# A nanobody against a Bradyrhizobium SDR family oxidoreductase

The starting design is a 114-residue nanobody that sets all three CDRs against a surface of helices, strand and loops on the target, an SDR family NAD(P)-dependent oxidoreductase from Bradyrhizobium, possibly just one domain of it. All structures and outcomes here come from a prediction model, and real binding may differ.

Target: MNDRFKDKVIIVTGAGNGIGAAAARRFHGEGAIVVLNGRREFKLAEVGAELGTDRCMIRSGDVSIAEDVESLVANVVQRFGRIDILVN

Starting nanobody: QVQLVESGGGLVQAEGSLRLSCLVSGDGFAFYDLGWYRQAPGKQREFVARIDQFEDTKYADSVRGRFTISKDNSKKTLYLQMGSLQPEDTAVYYCRLDSSRSYWGQGTQVTVSS

Backbone model:
């Protein structure tokens, strides 16, 4: 059973390629709600299309900018009520 | 990159109905917040309705119970079913997509005659 992260809310930064995209796929396949974050929205959309809209949200932004981080956290908490894991 | 094209506007008598459509180009349609705004002559553009990726909706008080927002992800199309139309609903209706930035369509005119 790939339910290891069922109902966990995981934000993956840099989710548009490389290690971030791989982590997003892995957590999503194990039951997590995955929030795809990164600067290039087009790349996030590609990963999102692969995973589907079930347990997957896209929130582009630049984590080096405090306002973007605050907005990301607020949006995720408002929607899901929690954040369990942040993957950089 | 993203293009939004509204259609379905026109002239309708009071108490009538119209269905607006907004065709969205580009990837990611299913993930973004989508909405309708309207602008009557001489007034500021105002919020009408919004739907998110989970199909949760929000409506302006002035249209609650009369308008229904919906979408079809496979057709990349946003809809606004407008019922019980009144002359004060006369406006240009705009489709909006919210991602890292907001994208707007060019609008479709709705005119409600008394």
């Amino acid at each position: 059973m790939n339910d290891r992260f069922k109902d966990k809310v995981i934000i993956v930064t840099g989710a548009g390629n490389g290690i971030g995209a791989a982590a997003a796929r892995r957590f999503h396949g194990e039951g997590a709600i995955v929030v795809l974050n990164g600067r290039r929205e087009f790349k996030l959309a590609e990963v999102g299309a692969e995973l589907g809209t079930d347990r997957c949200m896209i929130r582009s932004g630049d984590v080096s900018i405090a306002e973007d981080v605050e907005s990301l956290v607020a949006n995720v908490v408002q929607r899901f009520g929690r954040i369990d894991i942040l993957v950089n | 990159q993203v293009q939004l094209v509204e259609s379905g506007g026109g002239l309708v008598q009071a108490e009538g109905s119209l269905r607006l459509s907004c065709l969205v180009s580009g990837d990611g349609f299913a993930f973004y917040d989508l909405g309708w705004y309207r602008q009557a002559p001489g007034k500021q553009r105002e919020f009408v309705a919004r739907i998110d990726q989970f199909e949760d909706t929000k409506y302006a008080d002035s249209v609650r119970g009369r308008f229904t927002i919906s979408k079809d992800n496979s057709k990349k199309t946003l809809y606004l079913q407008m019922g019980s139309l009144q002359p004060e609903d006369t406006a240009v209706y705009y489709c909006r997509l919210d991602s890292s930035r907001s994208y707007w369509g060019q609008g479709t005119q709705v005119t409600v005659s008394s």

Numbering is sequential along each chain, with no antibody scheme. In CDR1, Phe31 lies against the target's Gly48, Gly52, Thr53, Cys56 and Ile58. Nanobody Tyr32, Ser99 and Ser100 hydrogen-bond to target Glu41. In CDR2, Gln53 bonds to the backbone of target Cys56, Phe54 rests on target Arg79 and Phe80, and Asp52 and Asp56 form salt bridges with that arginine.

Every change is in the nanobody, and each mutant is built on and compared with the reference, the best design so far.

## Gln53→Ser and Asp56→Gln

Gln53→Ser with Asp56→Gln is predicted to be neutral. These CDR2 changes give up the hydrogen bond to target Cys56 and a salt bridge to target Arg79. The nanobody shifts, however, and its Phe31 gains a backbone hydrogen bond with target Ile58, which may compensate. The starting design remains the reference.

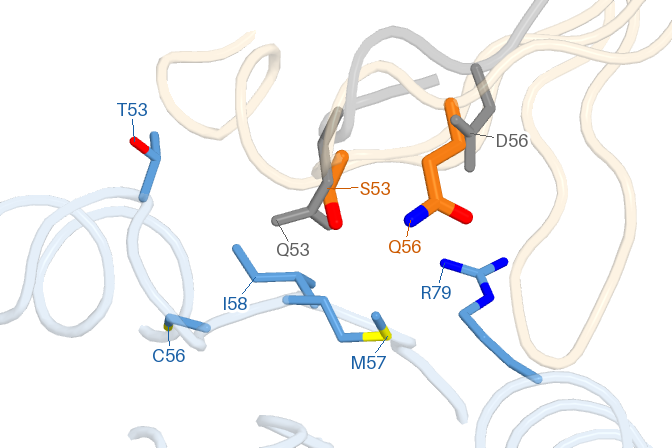
Gln53→Ser and Asp56→Gln near target Cys56, Met57 and Arg79, with old side chains gray, new ones orange and target residues blue. These views use one predicted model apiece and draw its polar contacts as dashes; the text counts only contacts that most of the models share.

## Phe31→Gly and Asp56→Ala

With Phe31→Gly and Asp56→Ala, the nanobody is far less likely to bind, by the model, which cannot place it reliably. Asp56 was just replaced without net harm, so suspicion falls on Phe31. Target Gly48 and Gly52 leave an exposed stretch of backbone that suits a flat ring, and glycine cannot cover it.

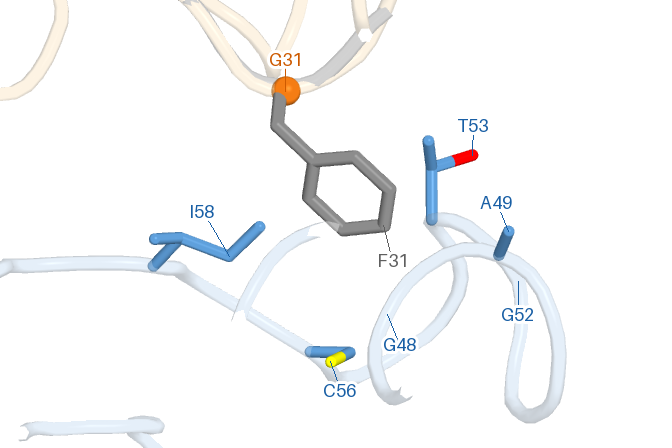
Phe31→Gly, overlaid on the reference pose, by target Gly48, Gly52, Thr53, Cys56 and Ile58.

## Ser99→Asp

Ser99→Asp, in CDR3, leaves the prediction essentially unchanged. The serine bonded to target Glu41, whereas the aspartate, in a shifted pose, bonds to Ser60 and lies against Arg59. Nanobody Asp33 gains a salt bridge to that arginine, but Phe54 leaves target Phe80. The trade looks even, and Ser99 stays.

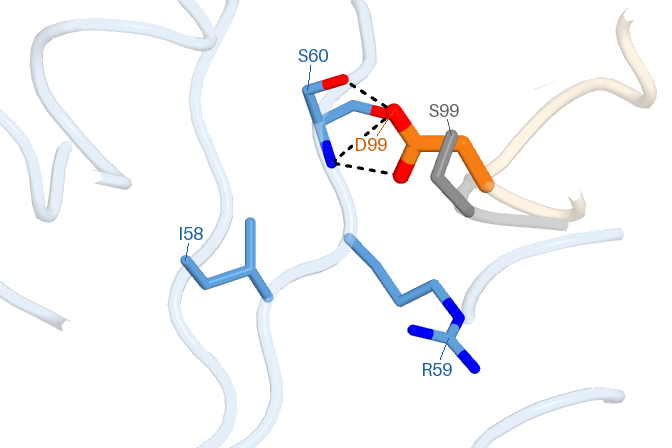
Ser99→Asp by target Ile58, Arg59 and Ser60, with the old nanobody overlaid on the new pose.

## Ala30→Pro and Asp56→Tyr

Ala30→Pro with Asp56→Tyr is predicted to be beneficial and becomes the reference. Direct contacts do not explain it: proline only grazes target Thr53, as alanine did, and tyrosine gives up the Arg79 salt bridge. Elsewhere, nanobody Asp27 settles on target Phe42, and Ser100 switches from target Glu41 to Ser60. Proline may stiffen CDR1, but neither change is tested alone.

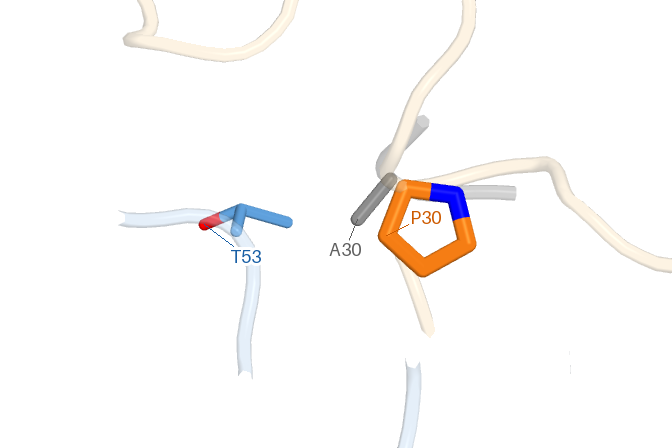
Ala30→Pro beside target Thr53.

## Gly28→Val and Phe31→Leu

The model finds Gly28→Val with Phe31→Leu strongly deleterious and gives no dependable pose. Gly28 sat close to target Glu41 and Ala45, where a branched side chain might not fit. Leucine keeps position 31 hydrophobic but lacks the flat ring. Either change could be responsible.

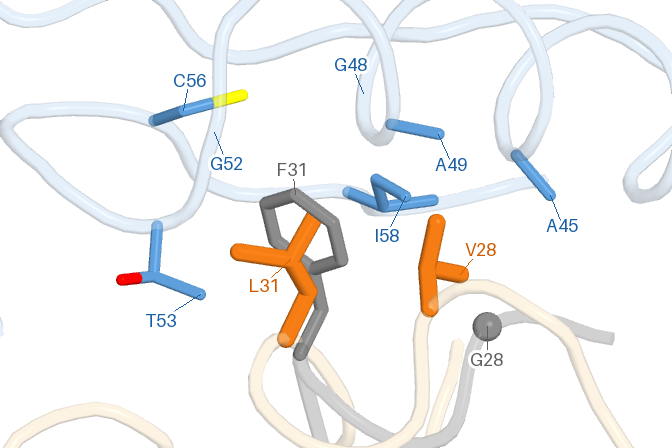
Gly28→Val and Phe31→Leu near target Ala45, Gly48, Gly52 and Ile58.

## Thr57→Ile and Ser100→Leu

Thr57→Ile and Ser100→Leu together make binding more likely, by the model, and both are carried forward. Position 57, in CDR2, has no lasting target contact with either residue. In CDR3, Ser100 engaged only target Ser60, while leucine spreads across Arg59, Ser60, Asp68, Ser71 and Leu72, and its backbone bonds to Ser71. Nanobody Arg101 also gains a salt bridge with target Asp68. Filling this space between strand and helix is the likelier source of the gain, though the pair is not separated.

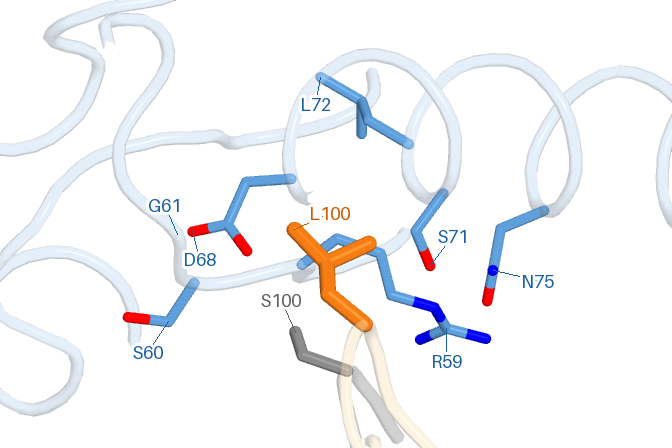
Ser100→Leu among target Arg59, Ser60, Asp68, Ser71 and Leu72.

## Gln53→Tyr and Ser99→Arg

Predicted binding falls steeply with Gln53→Tyr and Ser99→Arg, and the placement becomes uncertain. Tyrosine replaces the side chain that bonded to the backbone of target Cys56. Arginine brings bulk and positive charge to where serine brushed target Arg59, Ser60, Ser71 and Asn75. Crowding and repulsion are both plausible.

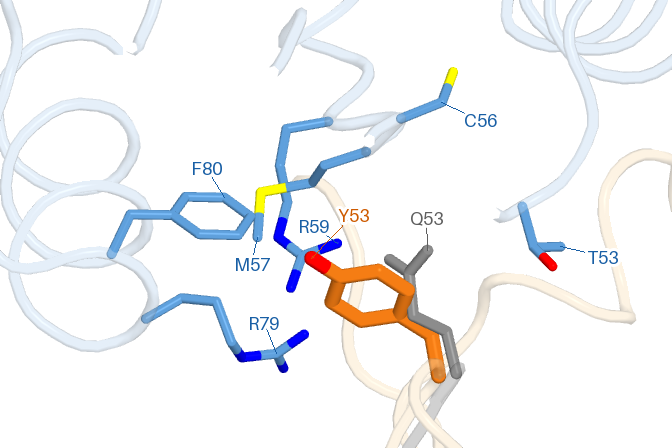
Gln53→Tyr, overlaid on the reference pose, near target Cys56, Met57 and Arg79.

## Phe31→Pro

Phe31→Pro alone is predicted to be severely deleterious, leaving no trustworthy pose. Proline cannot span the patch from target Gly48 to Ile58, and it may also distort CDR1. Together with the glycine and leucine mutants, this suggests that the aromatic ring anchors the interface.

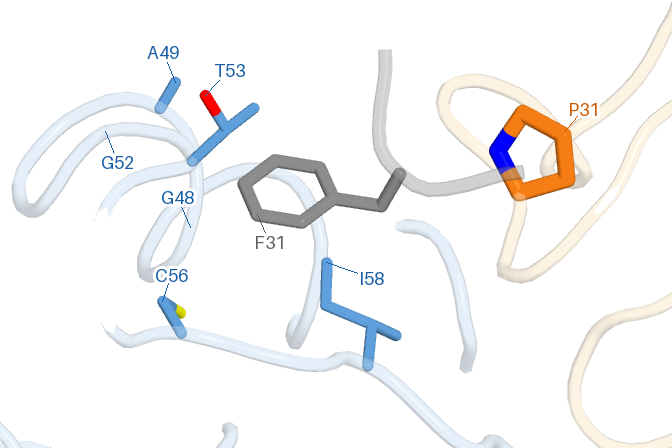
Phe31→Pro, overlaid on the reference pose, facing target Gly48, Gly52, Cys56 and Ile58.

## Leu100→His

Leu100→His is much less likely to bind, by the model. Histidine keeps the backbone bond to target Ser71 and adds a bond to the Ser60 backbone, but loses leucine's packing against Arg59, Asp68, Ser71 and Leu72. As with serine, a polar side chain here seems a poor substitute for nonpolar bulk.

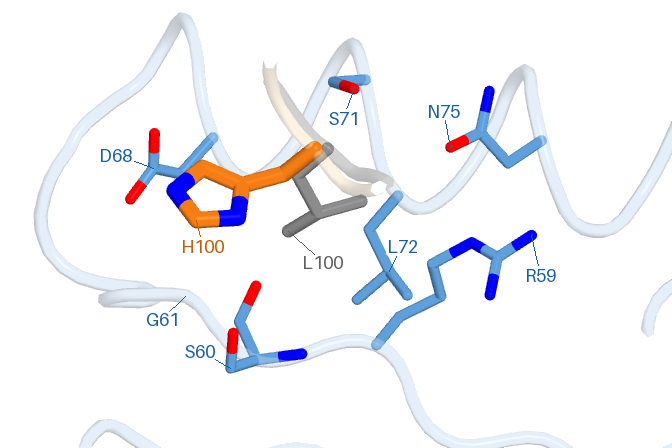
Leu100→His among target Ser60, Asp68, Ser71 and Leu72.

## Asp27→Tyr and Asp33→Lys

The CDR1 pair Asp27→Tyr and Asp33→Lys comes out as strongly deleterious in the prediction. Tyrosine still rests on target Phe42 and removes a like charge near Glu41, which seems harmless. In the reference, though, Asp33 bridges target Arg59 and Arg79. Lysine loses these links and brings the arginines' own charge, making it the likelier cause.

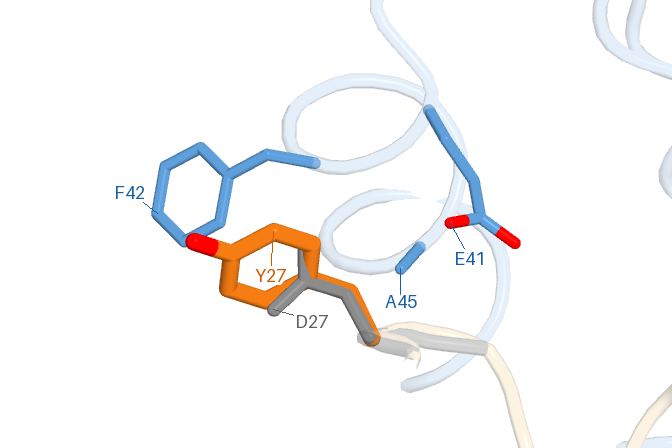
Asp27→Tyr by target Glu41, Phe42 and Ala45.

## Gln53→Ser

On its own, Gln53→Ser is predicted to be deleterious. Serine appears too short to reach the backbone of target Cys56 and merely brushes Thr53. The same change was tolerated earlier, but in a different background, with a partner change and a shifted pose.

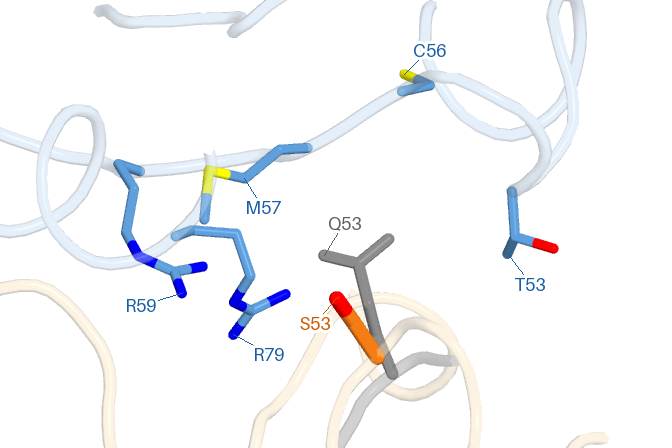
Gln53→Ser near target Thr53, Cys56 and Met57.

## Asp27→Gly and Asp52→Trp

Asp27→Gly with Asp52→Trp makes binding far less likely, by the model. Glycine relieves the like-charge pairing with target Glu41 but gives up the packing on Phe42. In CDR2, Asp52 was only just touching target Arg79, and tryptophan finds no stable contact. These modest losses hardly explain so large a drop.

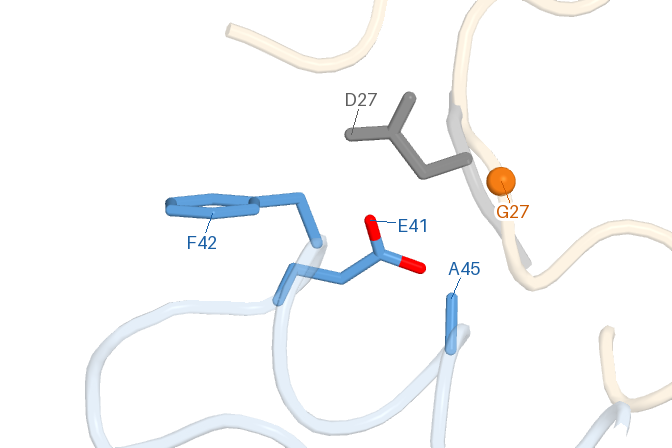
Asp27→Gly by target Glu41, Phe42 and Ala45.

## Asp33→Met

The single change Asp33→Met carries a large predicted penalty. Methionine loses the salt bridges to target Arg59 and Arg79 and makes nothing in their place. Since it is uncharged, losing the carboxylate appears sufficient, without any repulsion of the kind lysine could add.

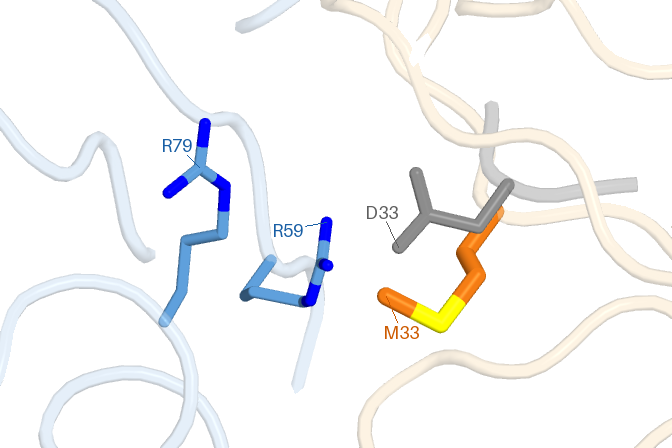
Asp33→Met near target Arg59 and Arg79.

## Tyr32→Trp and Asp33→Asn

Tyr32→Trp combined with Asp33→Asn is also predicted to be heavily deleterious. Tryptophan preserves tyrosine's hydrogen bond and packing with target Glu41. Asparagine has aspartate's shape without its charge, and only skims target Arg59. The pose shifts, and nanobody Asp27 leaves target Phe42. The missing charge is again the simplest explanation.

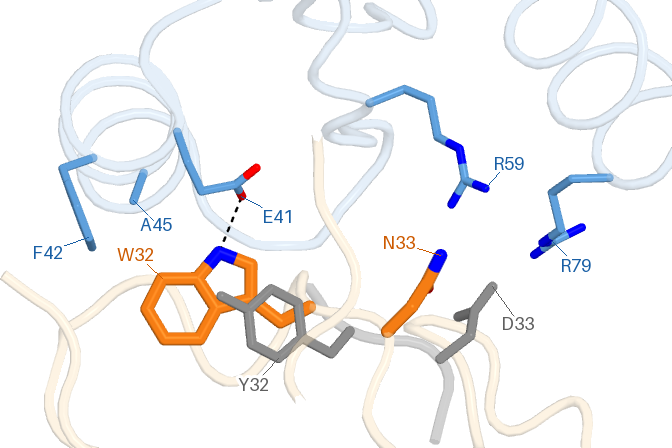
Tyr32→Trp and Asp33→Asn near target Glu41, Arg59 and Arg79.

## Gly28→Ala

Gly28→Ala is predicted to be beneficial and joins the reference. Where glycine hardly met the target, the new methyl group packs against Glu41 and Ile58, and neighboring nanobody Asp27 gains packing on Glu41. Alanine probably fills a small gap. Whether valine is too big remains open, because it came with the loss of Phe31.

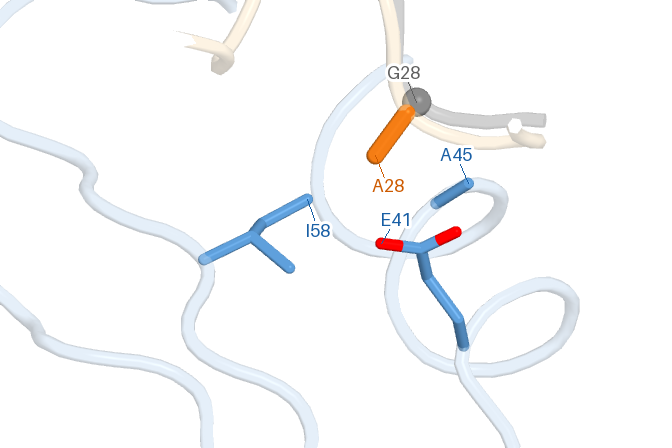
Gly28→Ala among target Glu41, Ala45 and Ile58.

## Gln53→His

By the model, Gln53→His is neutral. Glutamine now bonds to the backbones of target Thr53 and Cys56. Histidine keeps the Cys56 bond and leans on Met57, while nanobody Asp52 regains its salt bridge with target Arg79. Either side chain apparently has the reach that serine lacks, and Gln53 is retained.

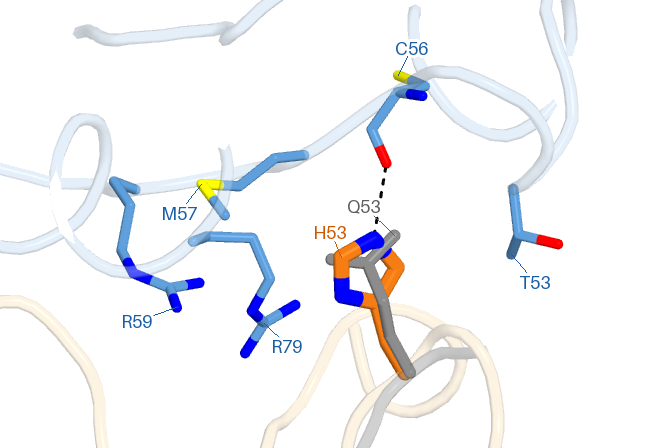
Gln53→His near target Thr53, Cys56 and Met57.

## The resulting design and what the target asks for

The best design carries Gly28→Ala, Ala30→Pro, Asp56→Tyr, Thr57→Ile and Ser100→Leu. It has a confidently modelled interface and is far more likely to bind than the start, by the model.

Final nanobody: QVQLVESGGGLVQAEGSLRLSCLVSGDAFPFYDLGWYRQAPGKQREFVARIDQFEYIKYADSVRGRFTISKDNSKKTLYLQMGSLQPEDTAVYYCRLDSLRSYWGQGTQVTVSS

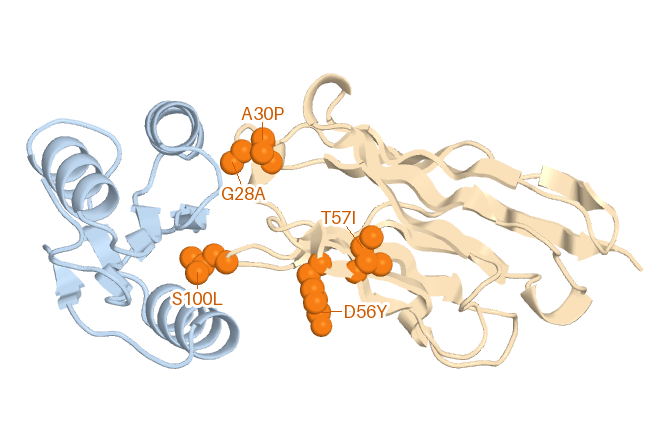
The whole final complex, with the target pale blue, the nanobody pale orange and side chains that differ from the start as orange spheres.

The predictions favor three main features in the nanobody: phenylalanine at 31 over the target's glycine-lined patch beside Cys56 and Ile58, aspartate at 33 pairing with target Arg59 and Arg79, and leucine at 100 against target Ser71 and Leu72.

Around these, they favor a small alanine at 28 and a hydrogen-bond donor at 53 long enough to reach the target's Cys56 backbone. Nanobody Tyr32 on target Glu41, Phe54 on Arg79 and Phe80, and Arg101 with Asp68 complete the modelled interface, though none is tested alone. The salt bridge from position 56 appears dispensable.

The changes to avoid, on these predictions, are removing the ring at 31, neutralizing or reversing the charge at 33, shortening 53 to serine, and putting a polar side chain at 100.